Antibody mutations at the surface of a bacterial cupin

The surface covered by this antibody was a patch of strands and loops on a cupin from a Bacillota bacterium. It mixed exposed acidic and basic side chains with small hydrophobic ones.

The target sequence: MKKFPEFIRNEKNRVPDAPEGMEGFVFDGADGSQVVLWENSSGGSVGLHSHDYWEYCYVLDGVYEGIVDGKPVTLGPGDECVIPPGVPHEGKHSANYRALDIFGGQRVKR

The starting antibody Fv: VH: EVKLLESGPGLVQPSQTLSLTCTVSGFSVTEFPVSWVRQPPGKGLEWIAAIYVTGEKDYNSALKSRLSINRDTSKSQVFLKMNSLQTEDTAIYFCTRRGGEYEPPYWGPGTMVTVSS VL: DIQMTQSPPSLSASLGDKVTITCQASQDIKIFLAWYQQKPGKAPRQLIRYSDELVLGTPSRFSGSGSGRDFSFSISNVASEDIASYYCLQEGDLKTFGAGTKLEIK

Here is the predicted structure of the unmutated complex.
Amino acid sequence: MKKFPEFIRNEKNRVPDAPEGMEGFVFDGADGSQVVLWENSSGGSVGLHSHDYWEYCYVLDGVYEGIVDGKPVTLGPGDECVIPPGVPHEGKHSANYRALDIFGGQRVKR
Amino acid sequence: EVKLLESGPGLVQPSQTLSLTCTVSGFSVTEFPVSWVRQPPGKGLEWIAAIYVTGEKDYNSALKSRLSINRDTSKSQVFLKMNSLQTEDTAIYFCTRRGGEYEPPYWGPGTMVTVSS
Amino acid sequence: DIQMTQSPPSLSASLGDKVTITCQASQDIKIFLAWYQQKPGKAPRQLIRYSDELVLGTPSRFSGSGSGRDFSFSISNVASEDIASYYCLQEGDLKTFGAGTKLEIK
């Protein structure tokens, strides 16, 4: 599995308490936004949820299969998805998955 | 407690317009997608239309030219209109809410619509 | 539009049997298929989503499998409360129910 460069993989920015097989590196924006860079060696899922800020997802490697506002979404490398505030979404990611998530708010608490 | 309840005219004549209302409680009509599904007597299920959280709408392709789905958040209602009714539109009409985390979709009990001269 | 071919249209089984119902999609729908049970005079109830995931409250004797275009649904140890019609629903593009399978118990 391809890894992000070492300066991204900074231990102080590691997403705390990530599930086994998942690694994330979080960067806080001055405006209260967050960027999370995911390196997920094993497949996994995120249960249905919503939040009051925007989410942008961009897939670098692997596949994401989800439901956004009741509609299926399949994202492969180079695909993107925009999720408006309040929109319910859920999904599954493949093994060897790398993606960039940008949130208009604080998705990861630390 | 989540509930959905359909209401409609019961009996209508061919060529008239059907107006159905789905009244919901236990959630806002802007929190989950809501769909209409019909079932002709003795036959299978047919998905008709959906309105999504964003306000986007989808329709069954064969029926799309005759359908309109809308909602009113303040009344907790979702509406279905179908123009140019035919006897083949006789069915039980259900509204249903998309399932959430760890819960299945919810369905109303359905309302019978008979299209007859 | 995606067509769903569901087989068989009806089944007759004895208590304790295993029965299998299939659905075939006209196009690749990945894992976006659900299975519904409808008892006479009642609204449908979702049993399985994402092809193989049991919805909370679904007895473990129900199972699903498949991806892409070919999907199966099985009931092991058929019980009298399983008398119902069963429908697949594709959610890959718009929504389409299969024609249904009526299960009867001898």

Numbering runs sequentially along each chain. Binder residues carry VH or VL, and all others belong to the target. At the outset, VH CDR-H2 met the D69 loop and neighbouring K71, while VL lay across the strands bearing E65, I67, P72, E90 and K92. Every structure and outcome here was computed, and none was checked by experiment. Each mutant was built on the baseline, meaning the best design up to then.

(1) With VL Y50K, predicted binding deteriorated sharply relative to the baseline. This CDR-L2 tyrosine had rested against I67 and E90 and hydrogen-bonded to E90. Lysine might have paired with that acid, but no reliable pose emerged, suggesting that the ring mattered more than an added charge.

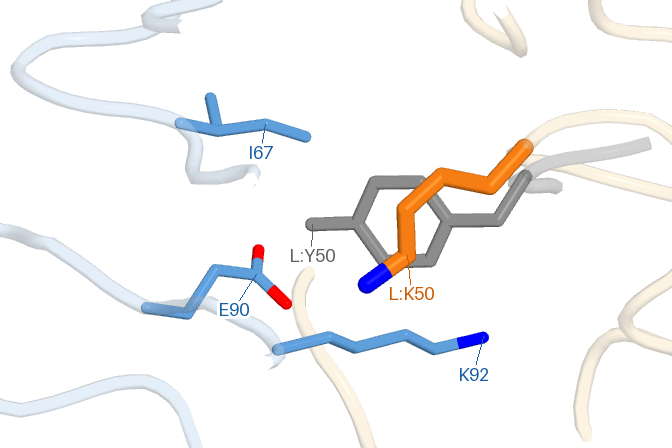
VL Y50K beside target I67, E90 and K92, with the old side chain gray, the new one orange and target residues blue. Dashes in these pictures mark polar contacts in a single prediction; some don't hold up in repeat predictions, and the text doesn't count them.

(2) Next to the baseline, VH D58Y + VL F32M was predicted to bind far worse. VH D58 had formed a salt bridge with K71, and VL F32, in CDR-L1, had covered E65, G66, I67 and P72. A charge and a flat ring vanished together, and the uncertain pose left the blame undivided.

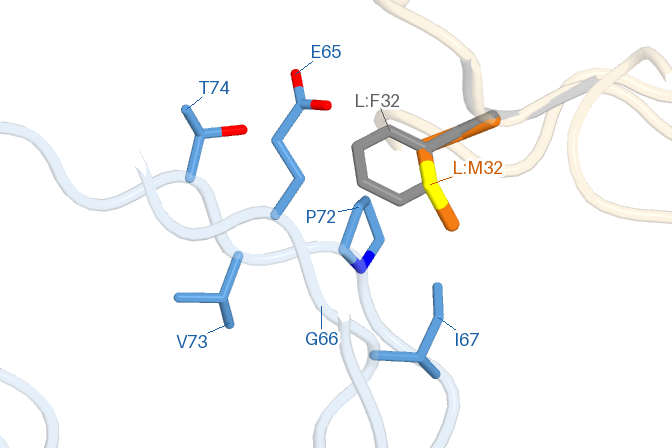
VL F32M, laid onto the earlier pose, with target E65, G66, I67 and P72 to T74.

(3) When the binder took on VH G99A + VL F32M, its predicted engagement was impaired. VH G99, in CDR-H3, had only grazed L48, and again the binder could not be placed confidently. Two setbacks sharing VL F32M hinted that flexible methionine replaced the ring poorly, though it was never tested alone.

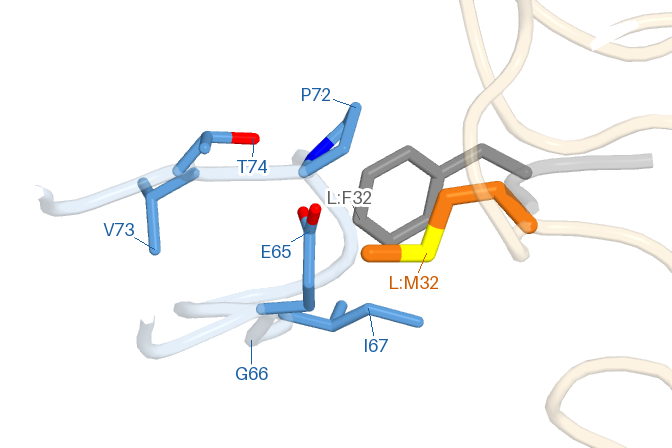
VL F32M with target E65, G66, I67 and P72 to T74.

(4) For VH Y52R, predicted affinity held about steady. The CDR-H2 tyrosine had leaned on D69 and K71, whereas arginine found no lasting partner. VH P33 and VH V53 lost contacts around D69 and V87, while VH P33 and VH R98 reached L48 and VH E101 reached V46. These shifts may have cancelled out, and the baseline stayed.

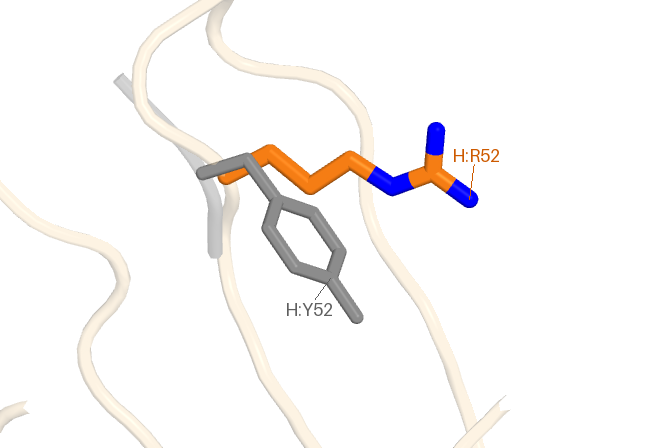
VH Y52R, with the old binder laid onto the new pose and no target residue near enough to draw.

(5) Next came VH V29L + VL E53D, which diminished predicted binding. VH position 29 made no steady contact before or after. In CDR-L2, the shorter aspartate traded a salt bridge with K92 for a hydrogen bond to S45. VH Y52 also left D69 and K71, despite gains at L48 and V46 elsewhere. Lost reach was a plausible cause, but was not isolated.

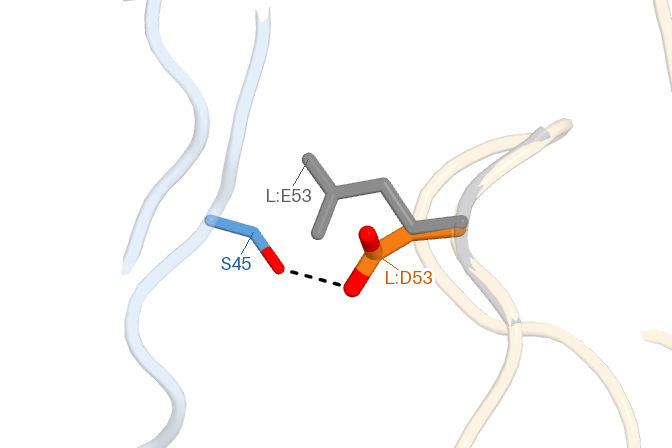
VL E53D and target S45, with the old binder laid onto the new pose.

(6) In this binder, VL K30Y reduced predicted binding. The CDR-L1 lysine had lain against T74, and tyrosine yielded no trustworthy pose. With acidic E65 nearby, giving up a positive charge may have been costly.

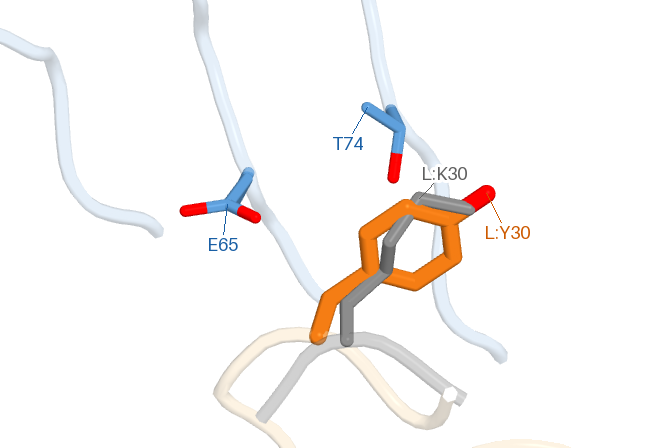
VL K30Y with target E65 and T74.

(7) With VL K30R, predicted binding improved over the baseline. Arginine kept the T74 contact and added a salt bridge with E65, probably because its long, broad charged end reached the acid more readily than lysine did. This mutant became the baseline.

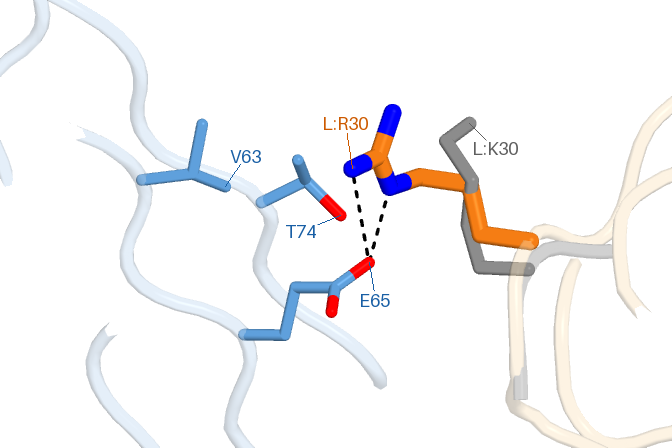
VL K30R with target V63, E65 and T74.

(8) Next to that baseline, VH E31P + VH D58E was predicted to bind much worse. VH position 31, in CDR-H1, remained at the fringe near P88. At VH position 58, the longer acid lost the K71 salt bridge, and VH V53 lost its packing against D69 and V87. New contacts from VH F32 to P88 and VL D52 to K92 evidently did not compensate. Either mutation could have disturbed the fit.

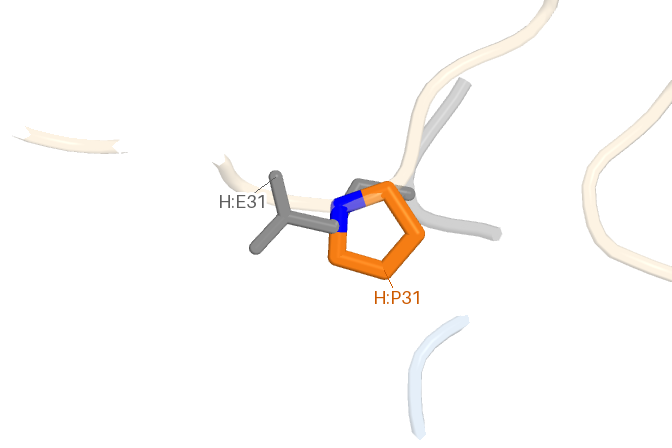
VH E31P, with no target residue near enough to draw.

(9) When the binder took on VH E101S + VL E91L, its predicted engagement was enhanced. In CDR-H3, serine hydrogen-bonded to the L48 backbone, where glutamate had engaged G47. In CDR-L3, leucine brushed G70 as well as P72. VH F32, VH R98 and VL Y50 gained packing on P88, L48 and E90 respectively, although VH T54 lost a hydrogen bond to D69 and VH R98 left I67. Shedding two acids near an acid-bearing surface may have helped. Both mutations were carried forward.

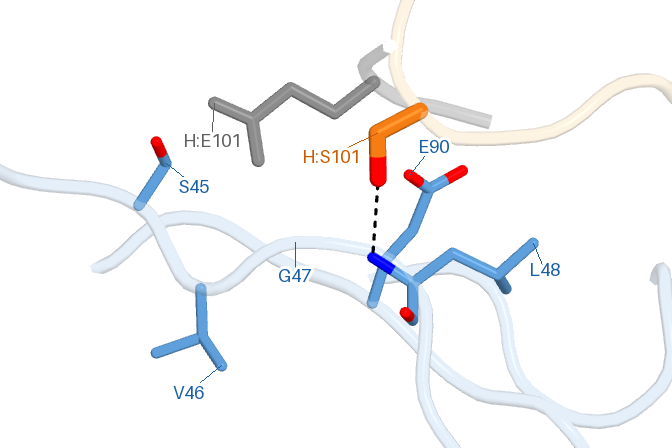
VH E101S with target S45 to L48 and E90.

(10) For VH Y52V + VL I31E, predicted affinity declined steeply. VH Y52 had contacted D69 and K71, and VL I31 had packed against E65. The mutant had no dependable pose. An acid facing E65 could have been repelled, and small, branched valine may have fitted poorly.

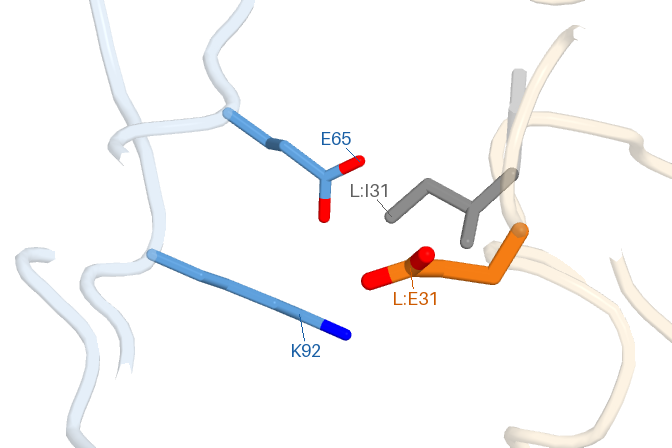
VL I31E, laid onto the earlier pose, with target E65 and K92.

(11) Then VH E31K + VL R30F was examined, and predicted binding was greatly diminished. VH E31 had only skimmed G86 and P88, but VL R30 had engaged both E65 and T74. No convincing pose remained. Since phenylalanine cannot form a salt bridge, it was the likelier culprit.

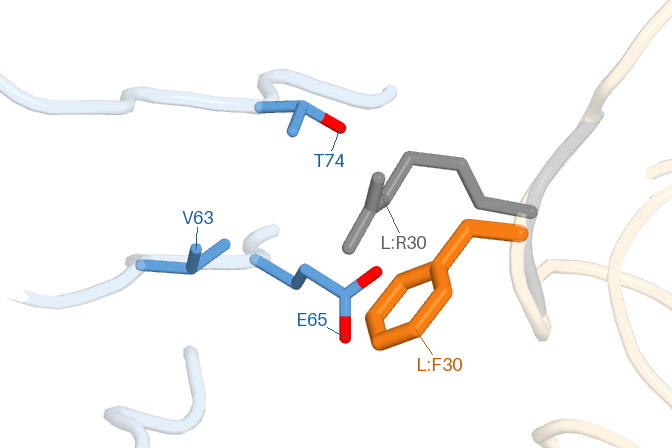
VL R30F, laid onto the earlier pose, with target V63, E65 and T74.

(12) In this binder, VH Y52W + VL E53K strongly reduced predicted binding and left the pose unresolved. Tryptophan brought extra bulk to the contact with D69 and K71, while lysine put a like charge where glutamate had paired with K92. Crowding, repulsion or both could have been responsible.

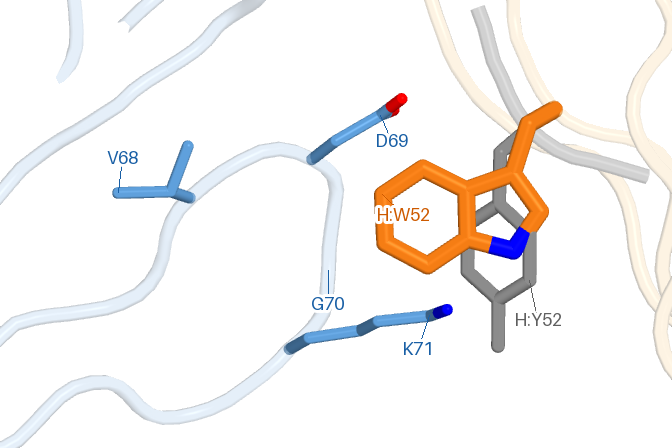
VH Y52W, laid onto the earlier pose, with target V68, D69, G70 and K71.

(13) With VH R98Y + VL R30Y, predicted binding fell far below the baseline. The CDR-H3 tyrosine touched L48, I67 and G70, but offered E90 only a hydrogen bond in place of a salt bridge. The VL tyrosine lay against E65, losing that salt bridge and the T74 contact. VL I31 also left E65, and VL Y50 lost its hydrogen bond to E90. Aromatic packing apparently could not replace the two charge pairs.

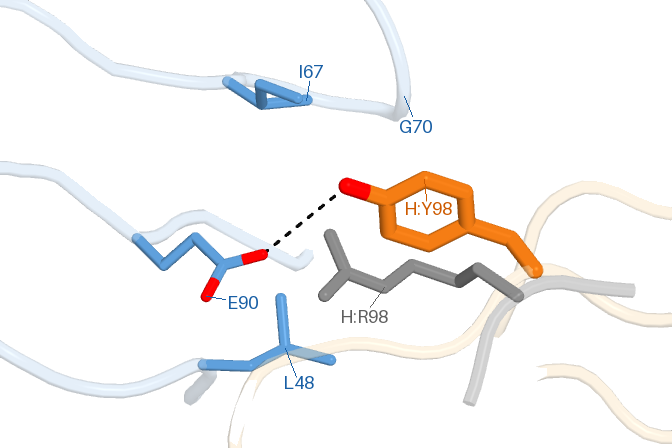
VH R98Y with target L48, I67, G70 and E90.

(14) Next to the baseline, VL D93P + VL K95M was predicted to bind better. Both CDR-L3 positions actually gave up contacts: proline no longer met K71, and methionine only grazed G70, whose backbone lysine had hydrogen-bonded. Elsewhere, VH T54 regained its hydrogen bond to D69, VL Y50 packed against K92, and VL L91 settled on P72. The benefit seemed indirect, perhaps through a reshaped loop. The pair joined the baseline.

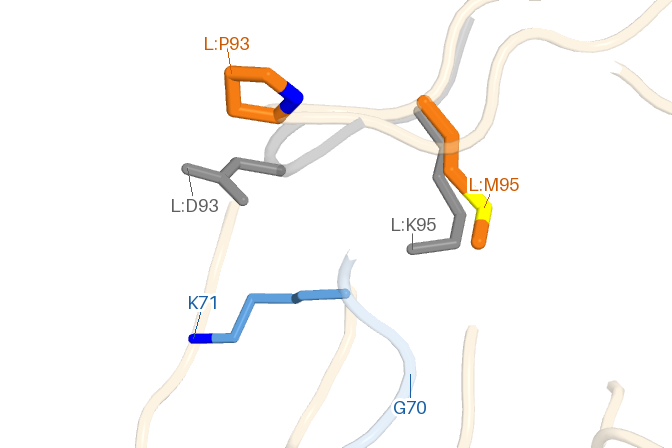
VL D93P and VL K95M with target G70 and K71.

(15) When the binder took on VH P33K + VL L91F, its predicted engagement was severely impaired. VH P33 had sat against D69, and VL L91 against P72. Both replacements were larger and may have crowded these contacts, but without a credible pose that remained a guess.

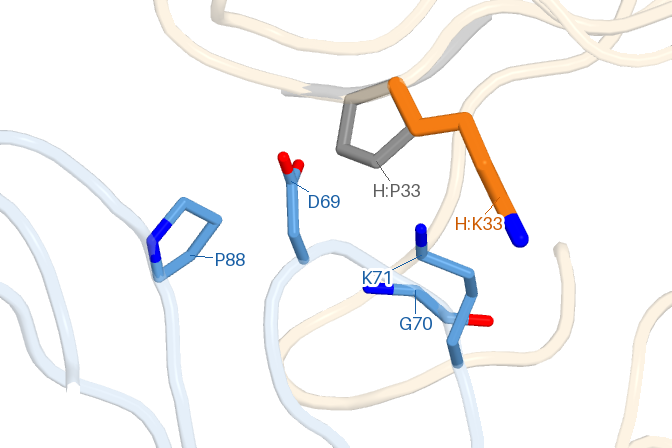
VH P33K, laid onto the earlier pose, with target D69, G70, K71 and P88.

(16) For VH Y52I, predicted affinity dropped sharply. Isoleucine still touched D69 but no longer K71. That loss alone was an incomplete explanation, because arginine had lost both contacts at little cost on an earlier baseline. Branching near the backbone, shared with valine, may have suited this loop badly.

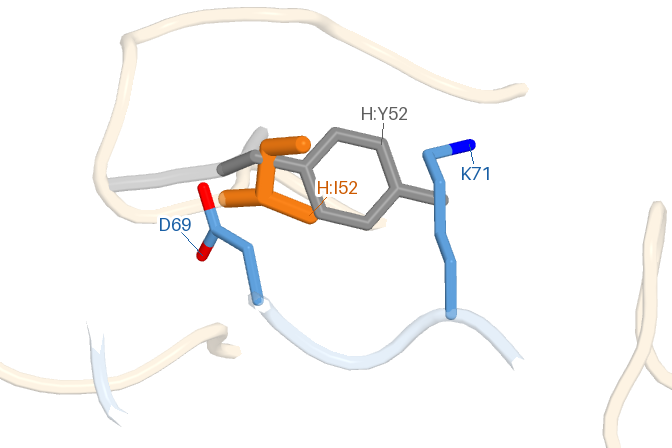
VH Y52I with target D69 and K71.

The best design overall carried VH E101S + VL K30R + VL E91L + VL D93P + VL K95M. It had a confidently modelled interface and was predicted to bind far better than the starting antibody.

Its sequence: VH: EVKLLESGPGLVQPSQTLSLTCTVSGFSVTEFPVSWVRQPPGKGLEWIAAIYVTGEKDYNSALKSRLSINRDTSKSQVFLKMNSLQTEDTAIYFCTRRGGSYEPPYWGPGTMVTVSS VL: DIQMTQSPPSLSASLGDKVTITCQASQDIRIFLAWYQQKPGKAPRQLIRYSDELVLGTPSRFSGSGSGRDFSFSISNVASEDIASYYCLQLGPLMTFGAGTKLEIK

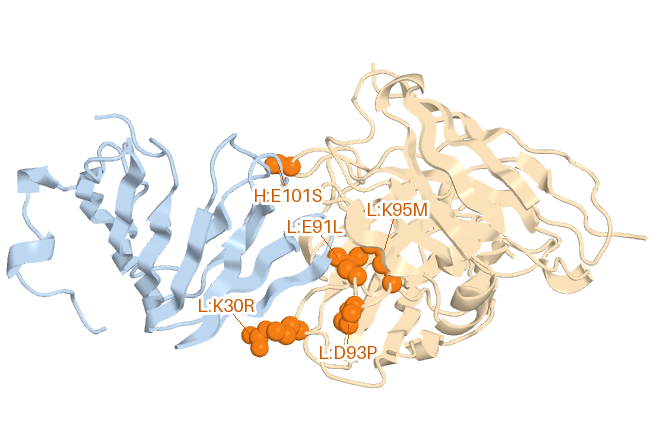
The final complex, with the target pale blue, the binder pale orange and side chains differing from the start as orange spheres.

So what did this target want? The predictions favored matched charges: arginine at VL 30 for E65, VH R98 and VL R49 for E90, and glutamates at VH 56 for K71 and VL 53 for K92. They favored keeping the rings of VL F32 and VL Y50 over the strands around I67, and VH Y52 beside D69 and K71, with VH V53 and VH T54 hydrogen-bonding to D69. Serine at VH 101 near the L48 backbone, leucine at VL 91 on P72 and a less charged CDR-L3 were also favored, though these changes came only in pairs.

The clearest things to avoid were lysine at VL 50, isoleucine at VH 52 and an aromatic at VL 30. Paired mutations also cautioned against methionine at VL 32, an acid at VL 31, shortening or reversing the acid at VL 53, replacing VH D58 or VH R98, and adding bulk at VH 33 or VL 91.